Engineer: The target is the large ribosomal subunit protein uL23 from Planctomycetota, possibly just one domain of it.

Target sequence: MRDPRQIVLRPLLNEKGELLKQRVRAYPFEVAVSATKIEIRNAIEQIFDNVKVVAVRTMMRKGKMRRLRYKTGRTRHWKRALVFLSPDSTIDM

Starting minibinder: SDYEKFLEALEDRVDRLIERRVARNFGGYGLDEETLEEIETIIYGKIMMLLQKVMEKADASIEELIEIGEEYLAELIEEFVEIIEEEEEEQ

In silico complex, binder last:
């Protein structure tokens, strides 16, 4: 298996992430574009102790529009994952 | 593993079901994309928690699980539609 840190890149910490945690125990992450739901599940359970993943949703996100010196360009596409945890599991961030 | 592949297939089927039903039932209310995504996320989480409990208690096929999920999805959509319509009437 690949290094879990090559699959799960970083948590996405914002106000919406807190609301999702409260309502359905969903935790957002940036993941490798090539990552499958299976790889993401396994990586999360390896990175965090005593965590059981119920489900994974993935979605592709467009890069942000940025003004470059003489033209506008778009940053790279990235993959977002929502990781849903069992009631007995929590991720401290 | 065969279980991991089964689960991934179930997750994909539920995703597609929710996307179709949310577009059909909420497309006429002028909700922004962010609000629609939040509704989908809540519904997906509730459905997958239910289906996990079913899988713990019974040996069910994907088709049986999707049928159960569809029934619960209909209930959840009615609840959200009622909330949205009440908010529009009060504004």
């Amino acid at each position: 298996m690949r290094d879990p840190r090559q699959i799960v890149l970083r948590p996405l910490l914002n106000e919406k992430g807190e609301l999702l945690k409260q309502r359905v125990r969903a935790y957002p992450f940036e993941v490798a574009v090539s990552a499958t739901k299976i790889e993401i599940r396994n990586a999360i359970e390896q990175i965090f102790d005593n965590v059981k993943v119920v489900a994974v949703r993935t979605m592709m996100r467009k890069g942000k529009m940025r003004r470059l010196r003489y033209k506008t360009g778009r940053t790279r596409h990235w993959k977002r994952a929502l990781v849903f945890l069992s009631p007995d599991s929590t991720i401290d961030m | 593993s065969d279980y991991e592949k089964f689960l991934e297939a179930l997750e994909d089927r539920v995703d597609r079901l929710i996307e179709r039903r949310v577009a059909r039932n909420f497309g006429g209310y002028g909700l922004d994309e962010e609000t629609l995504e939040e509704i989908e996320t809540i519904i997906y989480g509730k459905i997958m928690m239910l289906l996990q409990k079913v899988m713990e208690k019974a040996d069910a096929s994907i088709e049986e699980l999707i049928e159960i999920g569809e029934e619960y999805l209909a209930e959840l959509i009615e609840e959200f539609v009622e909330i949205i319509e009440e908010e529009e009437e009060e504004q």

What is the site like?

Analyst: Strands bearing Val54, Ala55 and Phe84 lie beside helices bearing Leu20, Val24 and Ile38, amid basic residues such as Lys37, Arg41 and Arg57. The binder meets them with its first two helices. All structures and binding effects here come from computation, not measurement.

Engineer: The starting design is our baseline. In E4S/Y44Q, binder Glu4 touches target Ile38 and hydrogen-bonds to Asn42, while binder Tyr44 lies against Ala55, Arg57 and Phe84 and hydrogen-bonds to Val56's backbone. Would these swaps disrupt binding?

Analyst: Yes, severely, as predicted: no reliable pose emerges. Losing the aromatic ring may matter, but both swaps come together.

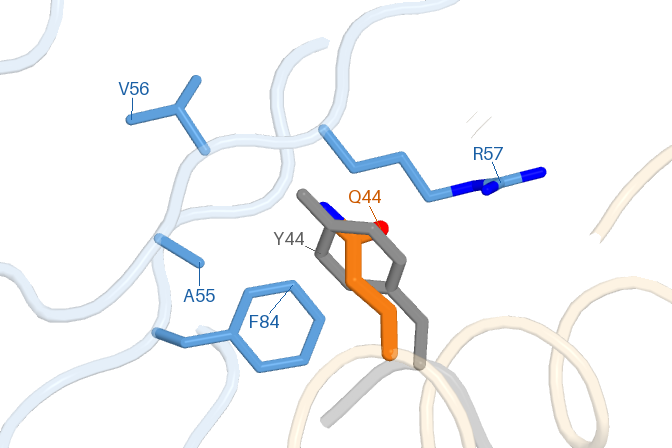
Y44Q near target Ala55, Val56, Arg57 and Phe84, with the old side chain gray, the new orange and target residues blue. Here and below, any dashes link polar atoms that lie close in one sampled model; the text counts only contacts that most of the models share.

Engineer: E37R/Y44F changes that tyrosine and binder Glu37, which forms salt bridges with target Arg61 and Arg80. How would you characterise the impact on the bound state?

Analyst: It is predicted to be greatly destabilised, with no dependable pose. The new arginine would face like charges, and phenylalanine lacks tyrosine's hydrogen-bonding hydroxyl. Either could be responsible.

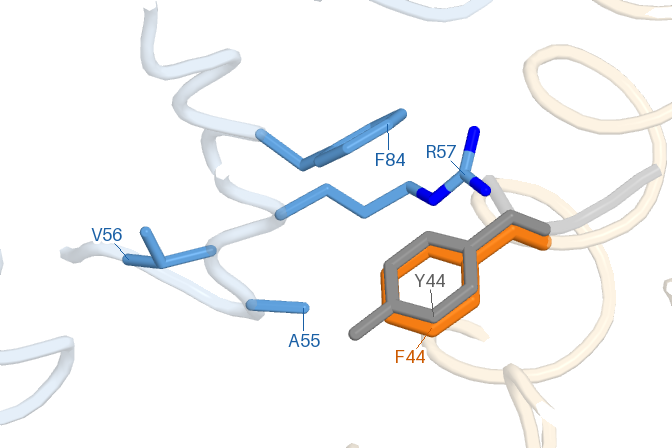
Y44F beside target Ala55, Val56, Arg57 and Phe84.

Engineer: E4L/E8R replaces binder Glu4 and Glu8, the latter resting on target Lys37 and Ile38. Is binding lower or higher?

Analyst: Lower, in the prediction. Both new residues touch Ile38, but the Asn42 hydrogen bond and position 8's Lys37 contact disappear, as does binder Met49's contact with Pro87. Leucine's side chain cannot hydrogen-bond, and arginine probably repels Lys37.

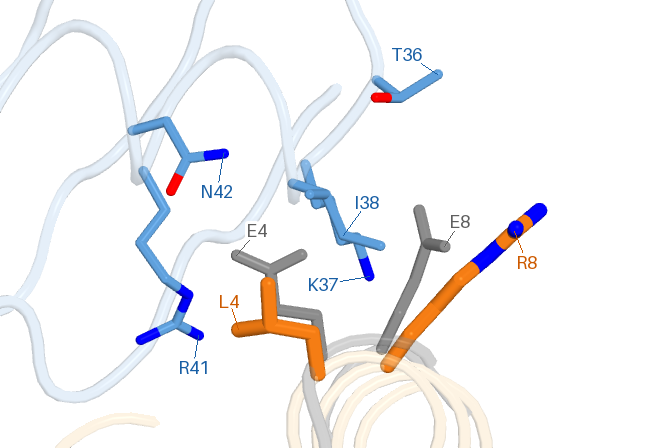
E4L/E8R near target Lys37, Ile38 and Asn42.

Engineer: E4Q/E8I/E11A also takes in binder Glu11, which touches target Lys37 and Ala55, pairs with Arg41 and hydrogen-bonds to Val56's backbone. Hypothetically, is this candidate worse or better?

Analyst: Far worse, by prediction, with no trustworthy placement. Alanine cannot make Glu11's polar bonds, a plausible cause, though three acids leave together.

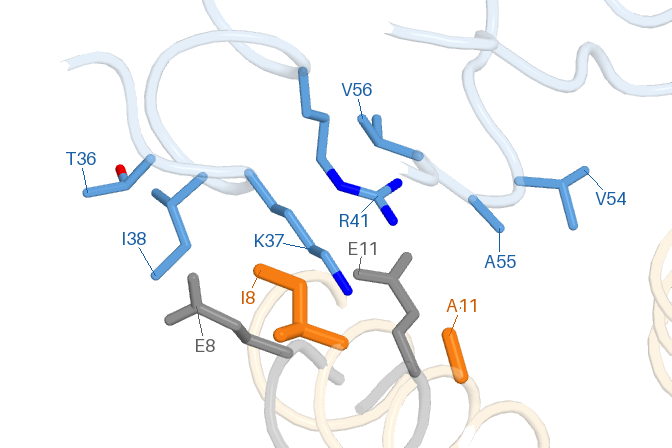
E11A/E8I near target Lys37, Ile38, Arg41 and Val56.

Engineer: In E19W/E40W/T41W, binder Glu19 grazes target Arg57, binder Glu40 forms a salt bridge with it, and binder Thr41 nestles against Leu20, Leu82 and Phe84. Can you tell whether binding gets worse or better?

Analyst: Much worse, most likely, as the model finds no convincing pose. Tryptophan may crowd threonine's space, and the salt bridge is forfeited.

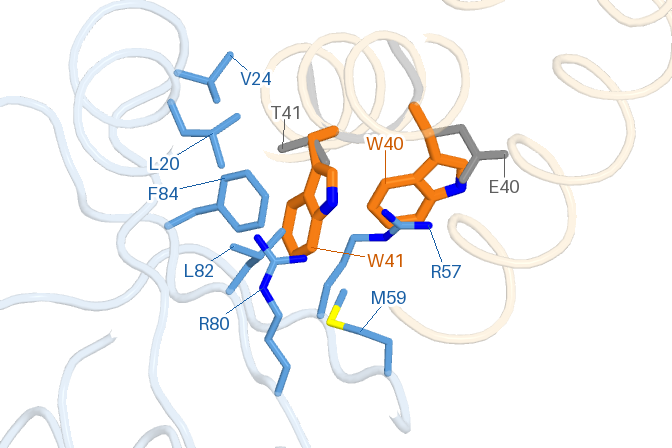
T41W/E40W laid onto the baseline's pose, near target Leu20, Arg57, Leu82 and Phe84.

Engineer: E34D/E40F/G45P changes binder Glu34, which pairs with target Lys16, along with Glu40 and Gly45, which skims target Val24 and Phe84. Would that disrupt binding?

Analyst: Yes, heavily, the prediction says, leaving no clear pose. Proline may distort the second helix, while the other swaps shorten or remove acidic side chains.

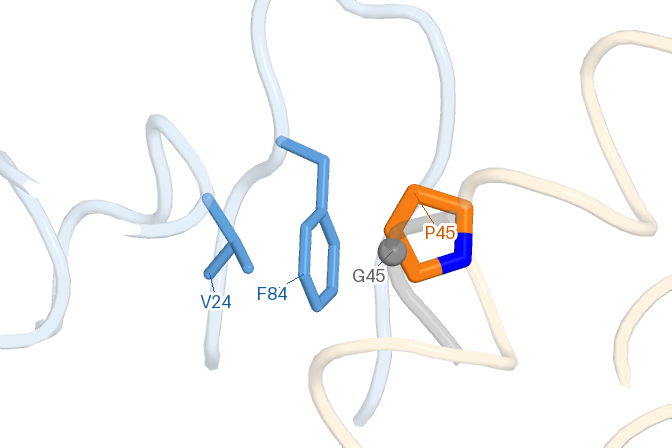
G45P beside target Val24 and Phe84.

Engineer: E37D/M48R shortens the binder acid facing target Arg61 and Arg80, and replaces binder Met48, which sits on Ala55. What happens to the bound state?

Analyst: It is strongly destabilised in the model, and the pose is uncertain. Aspartate may fall short of the arginines, and Arg48 would bring charge to a nonpolar contact.

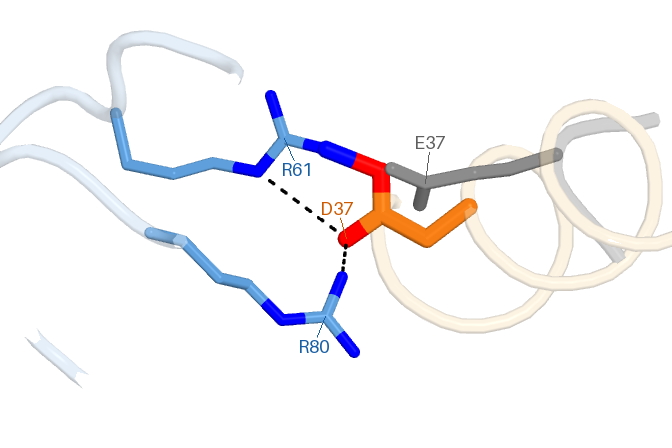
E37D facing target Arg61 and Arg80.

Engineer: E8N/M48R pairs that methionine swap with a change at binder Glu8, beside target Lys37 and Ile38. Is binding lower or higher?

Analyst: Far lower, as computed, again without a credible pose. The shared M48R falls under suspicion, though it never appears alone.

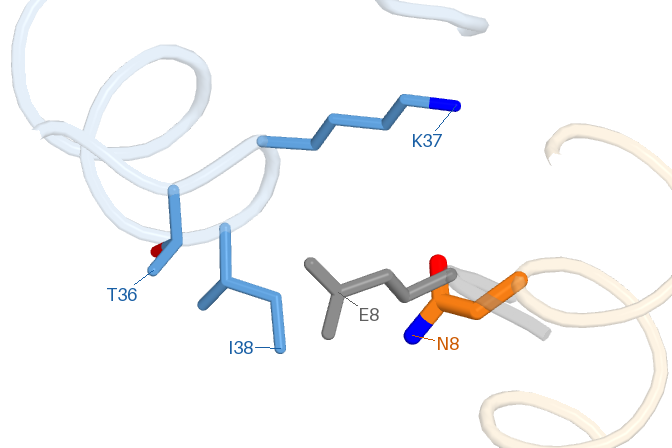
E8N near target Lys37 and Ile38.

Engineer: In E38F/M49F, binder Glu38 only brushes target Lys16, and binder Met49 touches Val54 and Pro87. Would this make the binder worse or better?

Analyst: Better, by prediction, so it becomes the baseline. Phe38 meets target Leu20, and Phe49 contacts Val24, Arg25, Val54 and Leu85. The rings probably bury more nonpolar surface, though their contributions can't be separated.

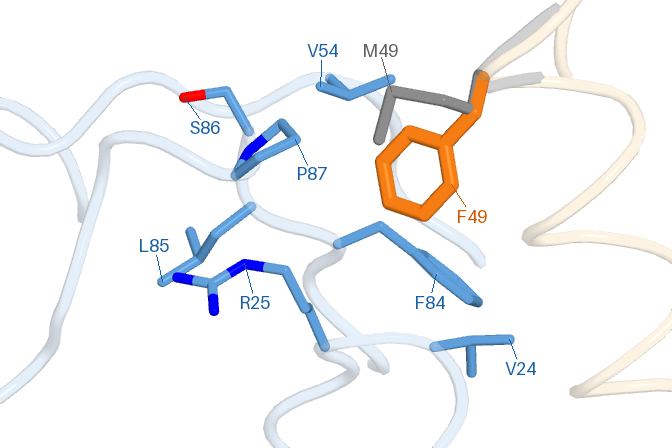
M49F among target Val24, Arg25, Val54, Leu85 and Pro87.

Engineer: Next is Q52A/A74R. Binder Gln52 leans on target Val54, while Ala74, in the binder's third helix, has no lasting target contact. Does binding get worse or better?

Analyst: Better, the prediction suggests, and both swaps carry forward. Ala52 hardly reaches Val54, Arg74 makes no steady contact, and binder Tyr44 now also packs against Val56. The binder may settle differently, but these contacts offer no clear explanation.

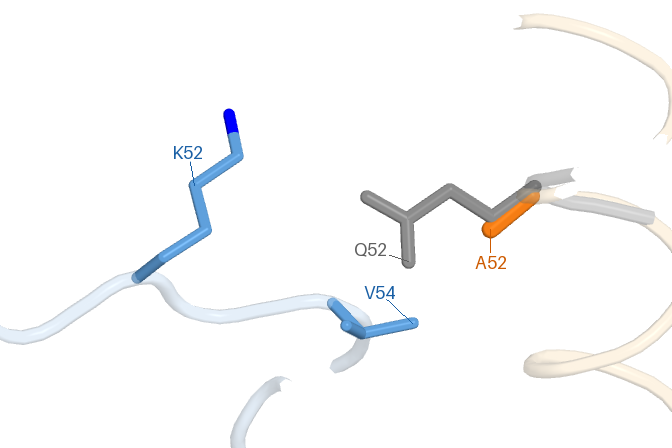
Q52A near target Lys52 and Val54.

Engineer: E37Y/I42R/F49D replaces binder Glu37, paired with target Arg61 and Arg80, Ile42, against Arg23 and Val24, and Phe49, by Val24 and Val54. Would it disrupt binding?

Analyst: Yes, drastically in the model, which cannot place it reliably. Charges replace hydrophobic contacts and the arginines lose their acid, all plausible costs.

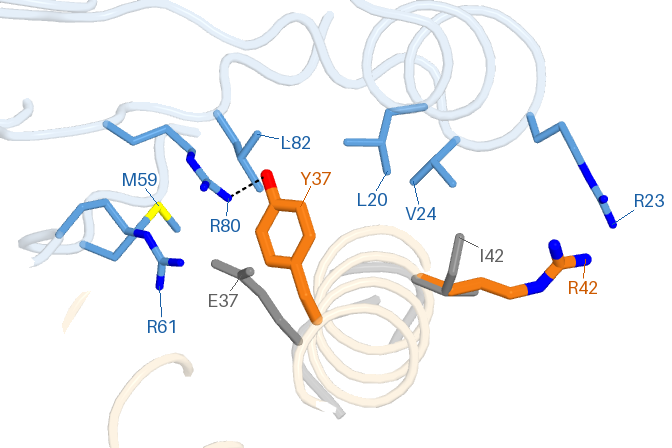
E37Y/I42R near target Arg23, Val24, Arg61 and Arg80.

Engineer: E11K/E37D/F38L alters binder Glu11 and Glu37, both paired with target arginines, and Phe38, now against target Leu19 and Leu20. How does the bound state respond?

Analyst: It is predicted to be much less stable, with no settled pose. Lys11 would probably repel target Arg41, and the smaller replacements may lose reach.

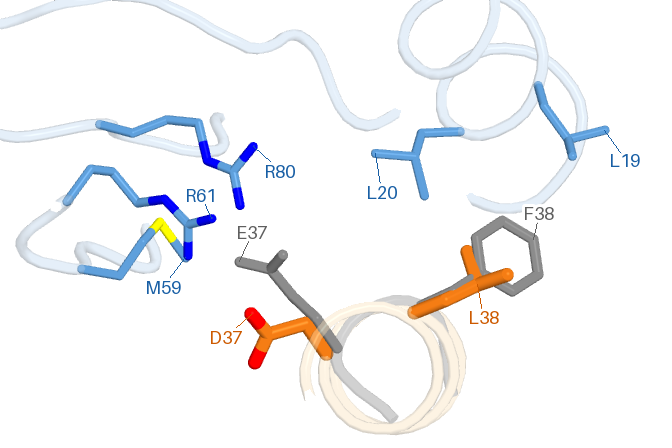
F38L/E37D laid onto the baseline's pose, near target Leu19, Leu20, Arg61 and Arg80.

Engineer: In E8F/E19D, binder Glu8 touches target Lys37 and Ile38, here also hydrogen-bonding to Lys37's backbone, and binder Glu19 grazes Arg57. Is binding lower or higher?

Analyst: Much lower, as modelled. Phe8 keeps the packing without the hydrogen bond, and Asp19 gains a salt bridge to Arg57. However, binder Glu4 loses its Asn42 bond, Asp12 its Lys37 salt bridge and Asp15 its Arg57 packing. The first helix may shift, costing more than the new bridge returns.

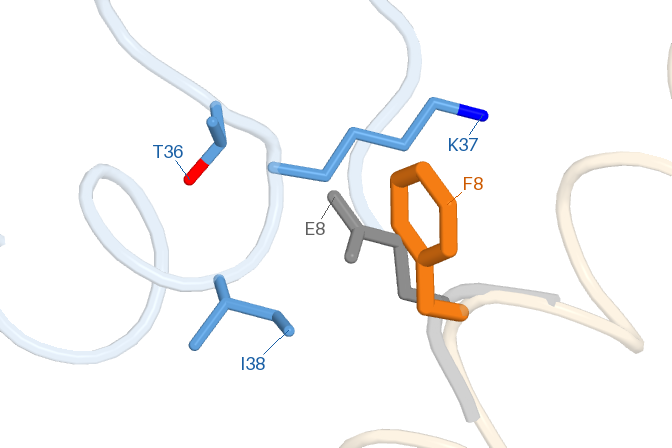
E8F beside target Lys37 and Ile38.

Engineer: E4Q/E19Q/G27A changes binder Glu4, at target Ile38 and Asn42, Glu19, just reaching Arg57, and Gly27, a binder loop residue with no stable target contact. Hypothetically, worse or better?

Analyst: Better, in the prediction, making this the baseline. Both glutamines keep the old contacts, Ala27 adds none, and binder Thr41 gains a hydrogen bond to Arg57. Position 4 apparently needs no charge to bond with Asn42, but no single swap can take the credit.

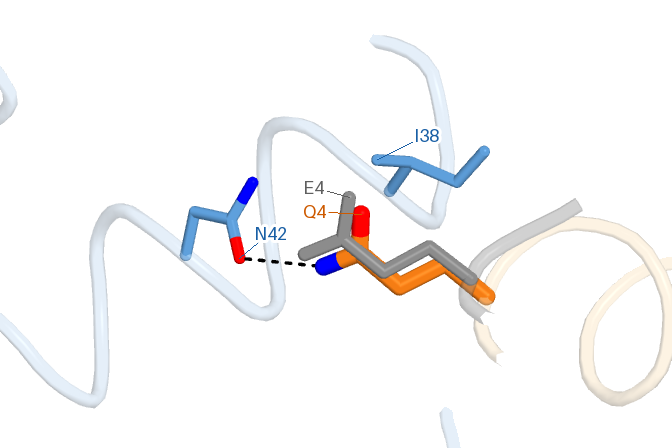
E4Q beside target Ile38 and Asn42.

Engineer: E8V/D12Q replaces binder Glu8, on target Lys37 and Ile38, and Asp12, which forms a salt bridge with Lys37. Can you tell which way binding goes?

Analyst: Worse, the model suggests. Val8 keeps the packing, but Gln12 scarcely meets Lys37. Binder Glu11 picks up an Ala55 contact while Tyr44 loses its Val56 packing. Removing both acids near the lysine is the likely cost.

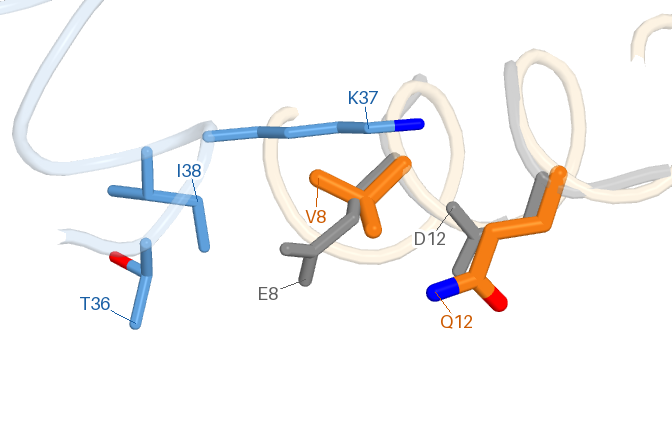
E8V/D12Q near target Lys37 and Ile38.

Engineer: E37G/E40L/K46R changes binder Glu37 and Glu40, partners of target Arg61, Arg80 and Arg57, plus binder Lys46, which brushes Val24. Would that disrupt binding?

Analyst: Yes, badly, by prediction, and no reliable pose remains. Neither glycine nor leucine can form those salt bridges, and glycine may loosen the helix.

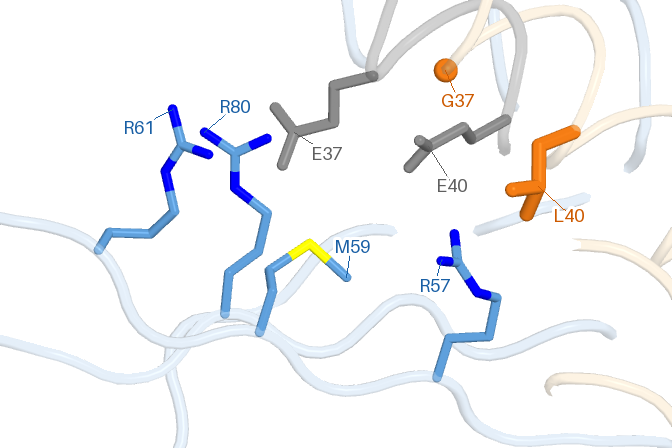
E37G/E40L facing target Arg57, Arg61 and Arg80.

Engineer: D12Y/Y44D replaces binder Asp12, paired with target Lys37, and Tyr44, which covers Ala55, Val56, Arg57 and Phe84. How would you characterise the bound state?

Analyst: Greatly destabilised, as computed, with no dependable placement. Aspartate probably cannot fill the ring's space, and Lys37 loses an acidic partner.

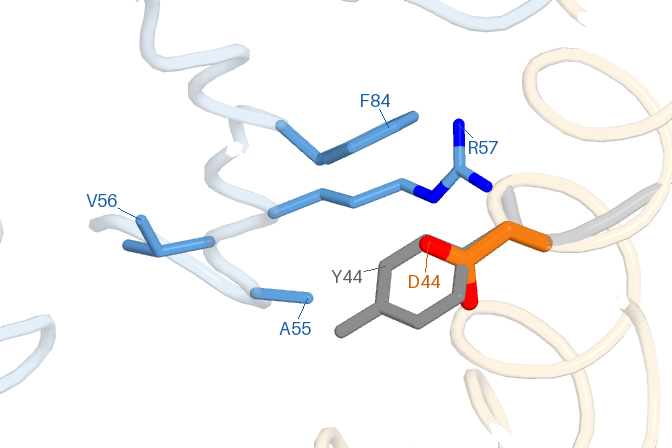
Y44D laid onto the baseline's pose, near target Ala55, Val56, Arg57 and Phe84.

Engineer: Which design comes out best overall?

Analyst: The one carrying E4Q/E19Q/G27A/E38F/M49F/Q52A/A74R. It is predicted to bind far better than the start, with a confidently modelled interface.

Final sequence: SDYQKFLEALEDRVDRLIQRRVARNFAGYGLDEETLEFIETIIYGKIMFLLAKVMEKADASIEELIEIGEEYLRELIEEFVEIIEEEEEEQ

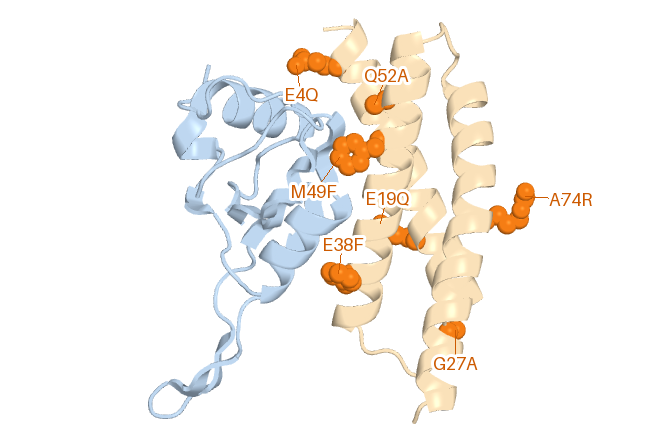
The final complex, target pale blue and binder pale orange, with side chains that differ from the start as orange spheres.

Engineer: What does this target want from a binder?

Analyst: The predictions favor a hydrophobic core edged with acids, though the swaps come in groups, so individual roles are inferred. On the binder's second helix, that means phenylalanines at 38 and 49, Tyr44 for packing and its bond to target Val56, compact Thr41, and nonpolar Ile42 and Met48.

Around these, they favor keeping binder Glu11 for target Arg41, Glu8 and Asp12 near Lys37, Asp15 and Glu40 for Arg57, and Glu37 for Arg61 and Arg80. Binder position 4 suits a side chain that hydrogen-bonds to Asn42, such as glutamine. Avoid removing, shortening or reversing those acids, putting charge into the core, adding great bulk at 41, or placing proline in the second helix.